The surface this nanobody covers on its target, a lipoyl-binding domain-containing protein, is a largely nonpolar patch of short strands and the loops between them. Alanines, prolines and leucines make up most of it, with lysines and glutamates alongside and some backbone left open for hydrogen bonding. The structures and binding effects described here all come from computation, and none has been measured in an experiment.

The target sequence is: MVVRAKIRKIFMPALSSTMTEGKIVSWTAAEGDRVSKEDAVVVVESDKADMDVETFHDGIVAAVLVPAGESAPVGAPIALLAESEEEV

The starting nanobody is: QLQLVESGGGLVQPGGSLRLSCEASGSIFGIIYSAWYRQAPGKQRELVAWIFFDGELGYADSVKGRFTISRDNAKNTVYLQMNSLRPEDTAIYYCAAWNRLGGDGYFHWGKGTPVTVSS

A model of the two together, with the target as the first chain:
Amino acid sequence: MVVRAKIRKIFMPALSSTMTEGKIVSWTAAEGDRVSKEDAVVVVESDKADMDVETFHDGIVAAVLVPAGESAPVGAPIALLAESEEEV
Amino acid sequence: QLQLVESGGGLVQPGGSLRLSCEASGSIFGIIYSAWYRQAPGKQRELVAWIFFDGELGYADSVKGRFTISRDNAKNTVYLQMNSLRPEDTAIYYCAAWNRLGGDGYFHWGKGTPVTVSS
Repeated sequence: MVVRAKIRKIFMPALSSTMTEGKIVSWTAAEGDRVSKEDAVVVVESDKADMDVETFHDGIVAAVLVPAGESAPVGAPIALLAESEEEV
Repeated sequence: QLQLVESGGGLVQPGGSLRLSCEASGSIFGIIYSAWYRQAPGKQRELVAWIFFDGELGYADSVKGRFTISRDNAKNTVYLQMNSLRPEDTAIYYCAAWNRLGGDGYFHWGKGTPVTVSS
């Protein structure tokens, strides 16, 4: 009846020691995409460079919470990942 | 479809307070994430406060200690209590919610409510 997934959050990382927020340049993975640990999922603009951000977990991208062109503080959730091994 | 309507914005002096409300209607039972974003003139929209269905919540550093997000499930409303307002908080404030029902993971925005903090 109800499909339950273990939901992990992907957070805006600190890409430099002085970074307090980052801009989402582009998402490499879309909602519904399967990703593997260490896959690049999003490109984030730090102080002066665009950097790939990798997932720490396997799963399916369940939600993009901060769209491309938007900013979020370091430590904020930017996406949700449904773990495939926990998917029911 | 989920619909979100913000209210409570306006003009306020520095140091003042406002409470923003975001009332949800329609497909509300699938909401797992609600948040407030803001966009100041000439700036990109930024996430400032968020709350998950399990009560986990957080804030941008620029608003910690001054803003409080909360949810009233009986009224299907998410609030942003804004205290100790500063001119740099001037922005259009948008409510957003992510709803998992329908299997698509739909993200929804309100129309925005303007907040002006000026002396």

The binder uses its framework as well as its CDR loops. Framework residues Arg45 and Leu47 make backbone hydrogen bonds with target Ser71, Arg45 adds a salt bridge to target Glu70, and Tyr37 hydrogen-bonds to the backbone of target Leu65. The CDRs lay a set of aromatic side chains, Tyr33, Trp50, Phe52, Trp98 and Phe107, over the nonpolar patch. Each candidate is made from the best design so far, called the parent, and is compared with it.

The first candidate carries Phe52Tyr in CDR2, and the predicted effect is negative. In the parent, Phe52 rests against target Lys9, Pro77 and Leu80. Tyrosine keeps the ring but adds a hydroxyl, which may be hard to accommodate among these side chains without a hydrogen-bond partner. The variant cannot be placed reliably on the target, so that reading rests on the parent's structure.

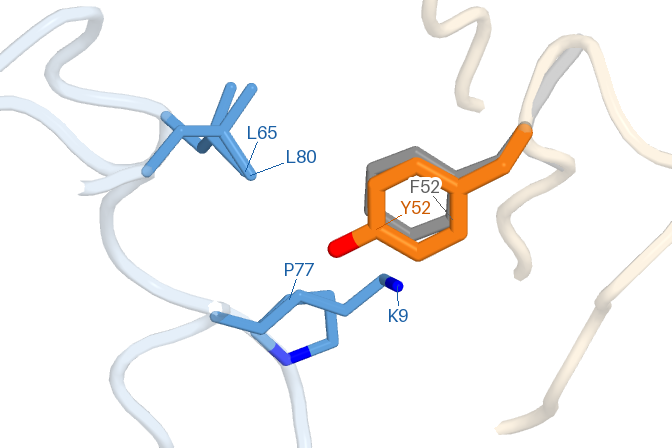
Phe52Tyr laid onto the parent's pose, with the old side chain in gray, the new one in orange and target Lys9, Leu65, Pro77 and Leu80 in blue. Here and below, any dashes link polar atoms that lie close in one sampled model; the discussion ignores those that don't recur across predictions.

Trp50Ile, also in CDR2, gives a poorer predicted binder. The tryptophan spreads across target Pro73, Ala76 and Pro77, and proline rings generally stack well on aromatic faces. Isoleucine is hydrophobic but probably too short to span that stretch, although its own contacts are uncertain.

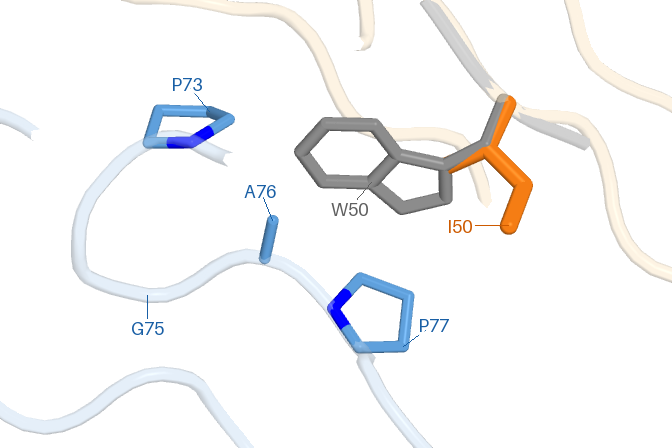
Trp50Ile laid onto the parent's pose, beside target Pro73, Gly75, Ala76 and Pro77.

With Gly105Ala in CDR3, the modelled interaction gets weaker. The glycine only grazes target Ala62, and the alanine variant has no dependable pose. The added methyl could crowd a close approach, or the loop may need a backbone conformation that comes more easily to glycine.

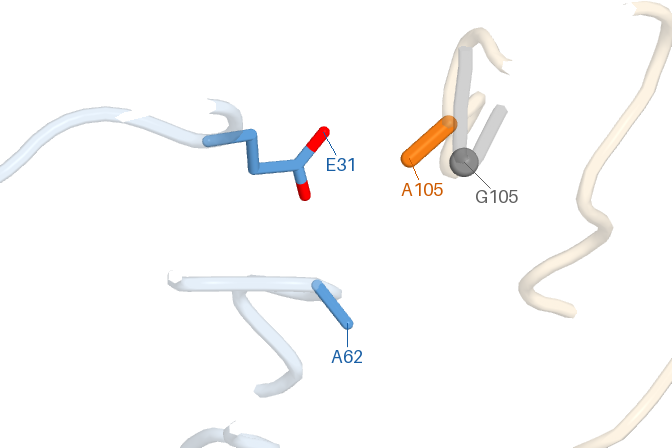
Gly105Ala with target Glu31 and Ala62.

Ile32Met in CDR1 leaves predicted affinity about the same. The isoleucine just brushes target Leu80, and the methionine makes no consistent contact, so there seems to be little at stake in the exchange. The starting design remains the parent.

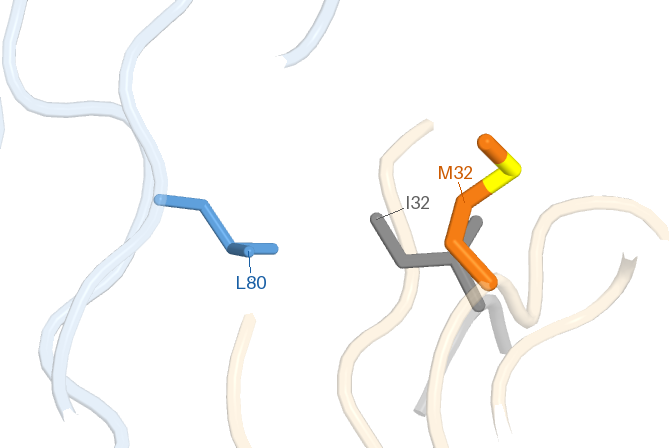
Ile32Met with target Leu80.

Tyr106Gln in CDR3 increases predicted affinity by a large margin. Neither the tyrosine nor the glutamine holds a steady contact with the target, so the contacts do not explain the result. One possibility is that a smaller, polar side chain lets CDR3 settle into a more suitable conformation. This candidate becomes the parent.

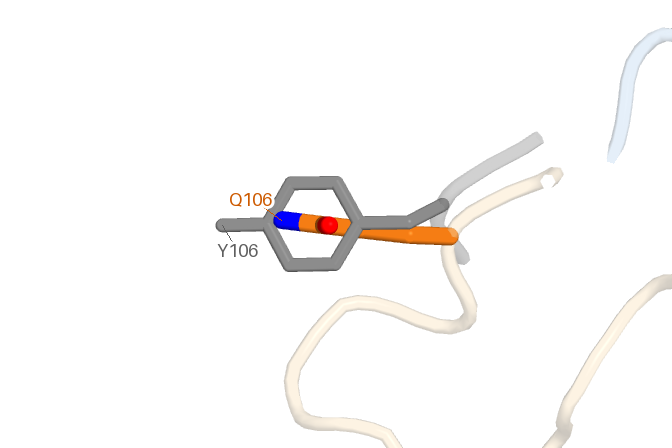
Tyr106Gln, with no target residue near enough to be drawn.

On that background, Phe52Met is computed to be strongly unfavorable. The mutation removes the ring that lies against target Lys9, Pro77 and Leu80, and the resulting complex is poorly defined. Methionine is similarly nonpolar, which suggests that the flat, rigid shape of phenylalanine matters along with its hydrophobicity.

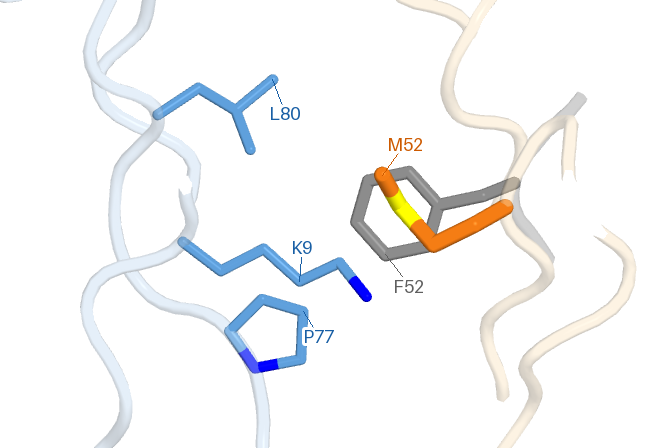
Phe52Met with target Lys9, Pro77 and Leu80.

Trp98Phe in CDR3 makes the modelled interaction much weaker. In this parent Trp98 lies on target Ala62, Ala63 and Leu80, and phenylalanine reaches the same residues. Further along the loop, however, binder Arg100 loses its hydrogen bond to the backbone of target Ala5. The larger indole may both cover these strand residues more fully and hold CDR3 where the arginine can reach its partner.

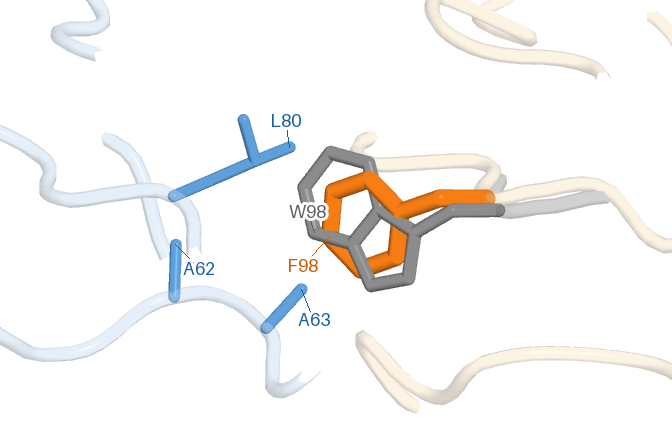
Trp98Phe with target Ala62, Ala63 and Leu80.

Phe52Tyr comes up again, now alongside Gln106, and its predicted effect is strongly negative. The parent's phenylalanine still contacts target Lys9, Pro77 and Leu80, while the tyrosine variant again lacks a trustworthy placement. Seeing the same direction in both backgrounds supports the idea that the hydroxyl is a poor fit, through either its bulk or its polarity.

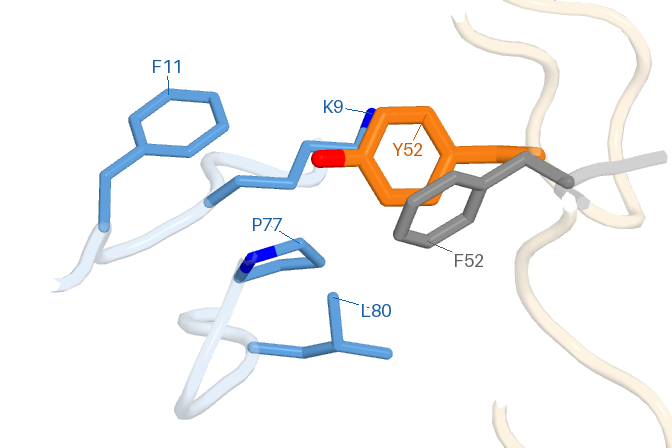
Phe52Tyr with target Lys9, Phe11, Pro77 and Leu80.

Phe107Met in CDR3 is computed to be favorable. Both side chains lean on target Leu65, a loop residue that binder Tyr33 also touches. Since the partner is unchanged, the gain probably lies in the fit: a flexible chain may wrap around the branched leucine more comfortably than a ring does. Met107 joins Gln106 in the parent.

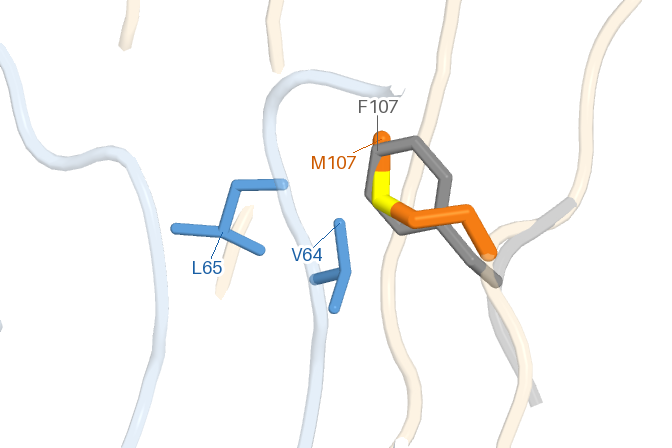
Phe107Met with target Val64 and Leu65.

With Tyr33Leu in CDR1, predicted affinity decreases sharply. Tyr33 sits against target Leu65, and where the leucine variant would sit is unclear. Exchanging a ring for a nonaromatic chain suits binder position 107, but position 33 apparently needs the reach or flat face of tyrosine to meet the same target residue.

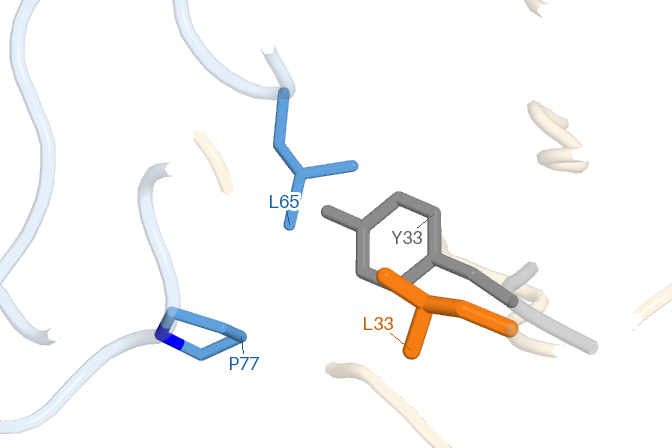
Tyr33Leu with target Leu65 and Pro77.

Met107Leu yields a better predicted binder and is carried forward. The contact is once more with target Leu65, before and after. The order at this position is thus leucine, then methionine, then phenylalanine, which is consistent with a site that prefers a compact aliphatic group. Leucine also has less conformational freedom to give up on binding than methionine.

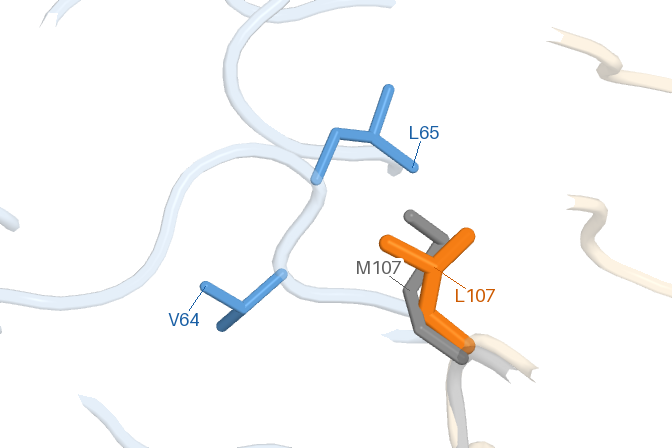
Met107Leu with target Val64 and Leu65.

Phe52Met, repeated on the Leu107 parent, makes the modelled interaction far weaker. This time there is a pose to inspect: methionine keeps the contact with target Lys9 but loses those with Pro77 and Leu80. Binder Tyr33 picks up target Pro77, evidently without making up the difference. The value of Phe52 seems to lie in bridging from the lysine to those nonpolar residues.

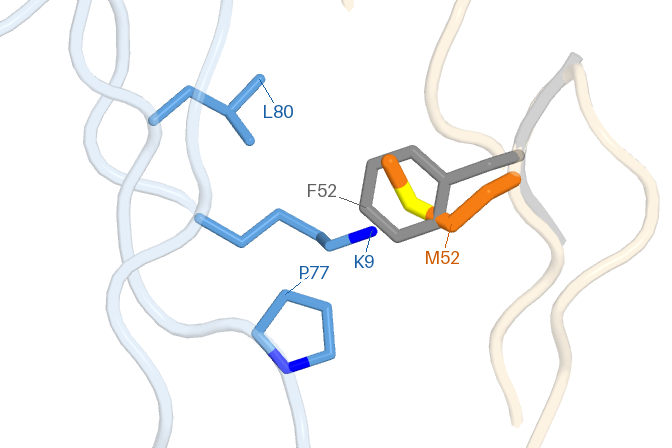
Phe52Met beside target Lys9, Pro77 and Leu80.

For Asp104Ala in CDR3, the predicted effect is positive. The aspartate has no stable contact, whereas alanine tucks against target Glu31 and Ala62. Its neighbors engage as well, with binder Gly105 forming a backbone-to-backbone hydrogen bond to target Ala62 and binder Arg100 gaining a hydrogen bond to the backbone of target Val3. A likely reason is that removing a negative charge near target Glu31 lets the loop come closer. Ala104 is kept, together with Gln106 and Leu107.

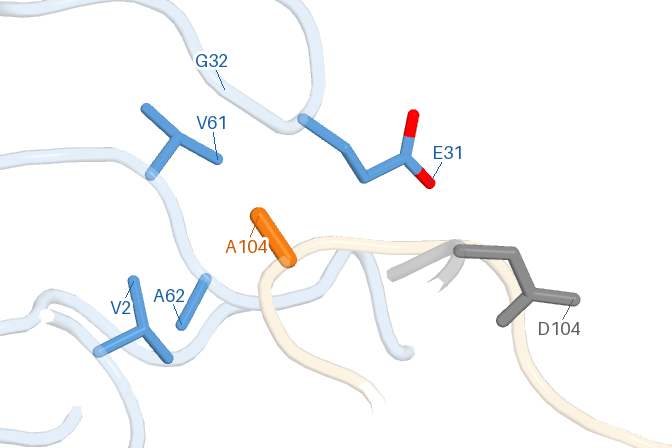
Asp104Ala with the old binder laid onto the new pose, among target Val2, Glu31, Gly32, Val61 and Ala62.

Glu56Gln in CDR2 is computed to be roughly neutral, and the parent stays as it is. Glu56 lies along target Lys9 and forms a salt bridge with it, while glutamine makes a hydrogen bond to the same lysine. Either that bond is an adequate substitute or the pairing contributes little to begin with.

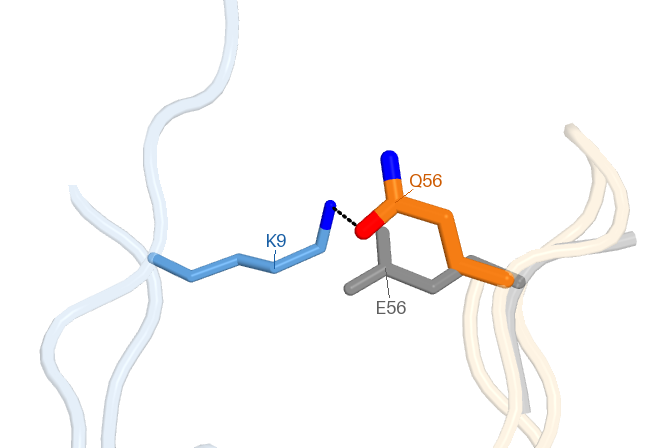
Glu56Gln with target Lys9.

Tyr33Gln produces a far poorer predicted binder. The tyrosine's packing against target Leu65 gives way to a complex too uncertain to read contacts from. A flexible amide would be expected to cover a leucine poorly, and it is costly to strip of water.

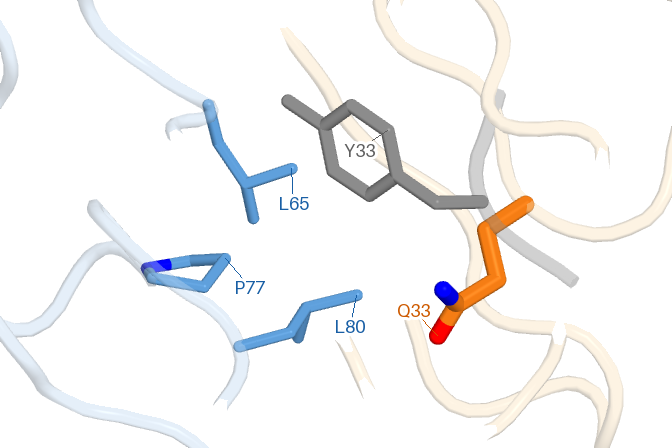
Tyr33Gln laid onto the parent's pose, near target Leu65, Pro77 and Leu80.

Predicted affinity is essentially unchanged by Glu56Ala, which is not carried forward. Alanine gives up both the salt bridge and the packing with target Lys9 and makes no lasting contact in their place. Taken with the glutamine result, this suggests that the ion pair is worth little, as is common where water competes for both charges.

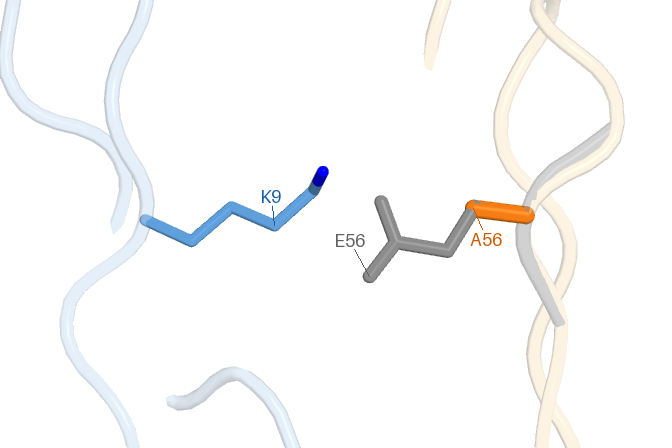
Glu56Ala with target Lys9.

Phe52Glu has a large negative predicted effect. The glutamate stays against target Lys9 and forms a salt bridge to it, but the contacts with target Pro77 and Leu80 disappear. Elsewhere, binder Gln106 gains packing and a backbone hydrogen bond with target Glu31. These additions apparently cannot repay the loss of nonpolar packing, the same loss seen with methionine.

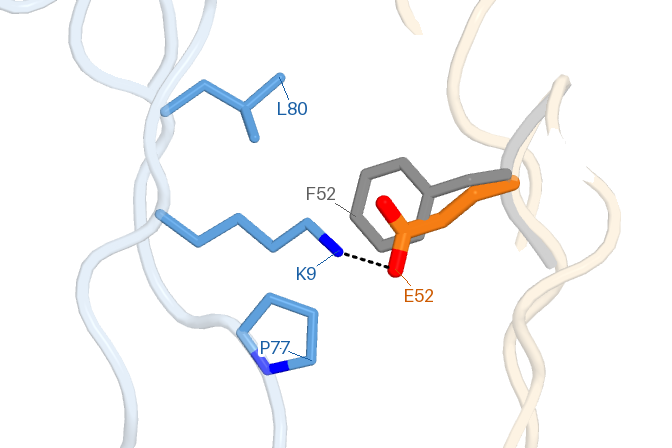
Phe52Glu with target Lys9, Pro77 and Leu80.

The modelled interaction gets much weaker with Trp50Met. The indole that covers target Pro73, Ala76 and Pro77 is gone, and no convincing arrangement of the complex emerges. Neither branched isoleucine nor flexible methionine stands in for it, which points to a need for a broad, flat surface over these prolines.

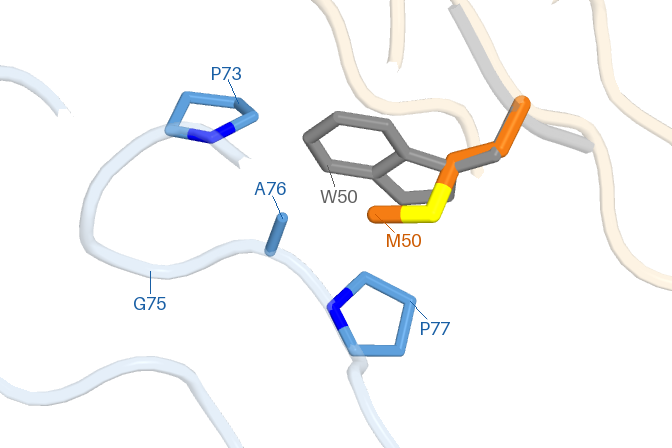
Trp50Met laid onto the parent's pose, beside target Pro73, Gly75, Ala76 and Pro77.

Tyr33Gly is computed to be highly unfavorable. With no side chain, position 33 loses its hold on target Leu65, and the change spreads. Binder Trp98 moves onto that leucine and off target Ala62 and Ala63, binder Arg100 loses its hydrogen bond to target Val3, and binder Ile32 comes against target Leu80. Tyr33 may therefore help keep CDR3 in place as well as making its own contact, a role that could also account for the leucine and glutamine results.

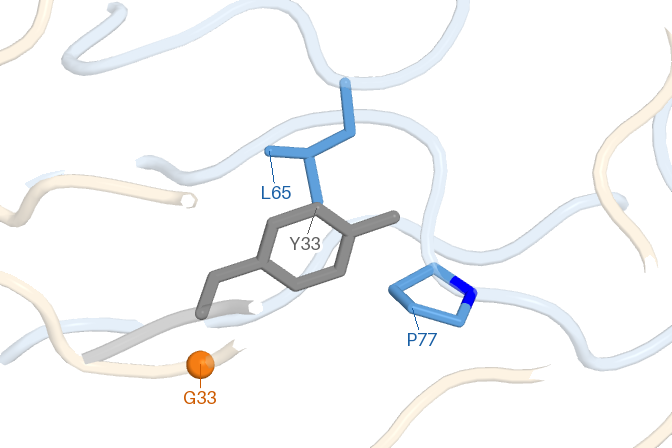
Tyr33Gly with target Leu65 and Pro77.

The best design of the series is Asp104Ala/Tyr106Gln/Phe107Leu relative to the start. It is a far better predicted binder than the starting nanobody, and its interface is modelled with confidence.

Its sequence is: QLQLVESGGGLVQPGGSLRLSCEASGSIFGIIYSAWYRQAPGKQRELVAWIFFDGELGYADSVKGRFTISRDNAKNTVYLQMNSLRPEDTAIYYCAAWNRLGGAGQLHWGKGTPVTVSS

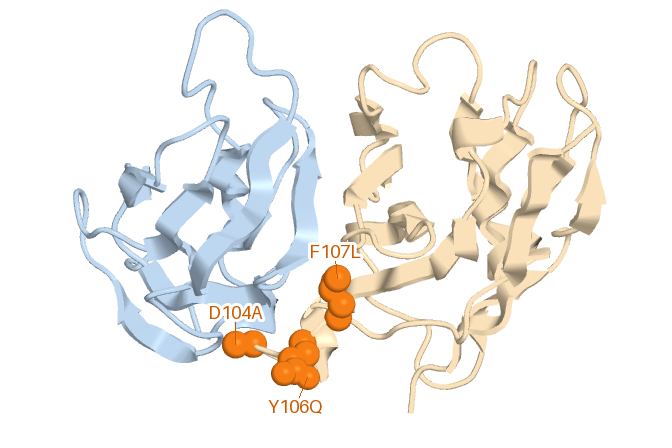
The whole final complex, with the target in pale blue, the binder in pale orange and the side chains of Asp104Ala/Tyr106Gln/Phe107Leu as orange spheres.

What the predictions favor against this target is, first, aromatic cover for its nonpolar patch. That means binder Tyr33 on target Leu65, Trp50 across target Pro73, Ala76 and Pro77, Phe52 against target Lys9, Pro77 and Leu80, and Trp98 over target Val2, Ala62, Ala63 and Leu80. Every replacement tried at these binder positions lowers predicted affinity, so smaller or polar side chains are best avoided, as are the seemingly mild Phe52Tyr and Trp98Phe. The framework contacts from Tyr37, Arg45 and Leu47 persist in the final model, though no candidate tests their worth.

Around that core, the predictions favor a CDR3 that can lie close to the target: leucine at 107 against target Leu65, alanine in preference to aspartate at 104 beside target Glu31, and glycine at 105, whose backbone pairs with target Ala62. In this arrangement binder Arg100 hydrogen-bonds to the backbone of target Val2, Val3 and Ala5. Glutamine is strongly preferred to tyrosine at 106, for reasons the contacts do not reveal. Binder positions 32 and 56 tolerate the substitutions tried, and a salt bridge to target Lys9 appears dispensable at 56 and a poor trade for the aromatic ring at 52.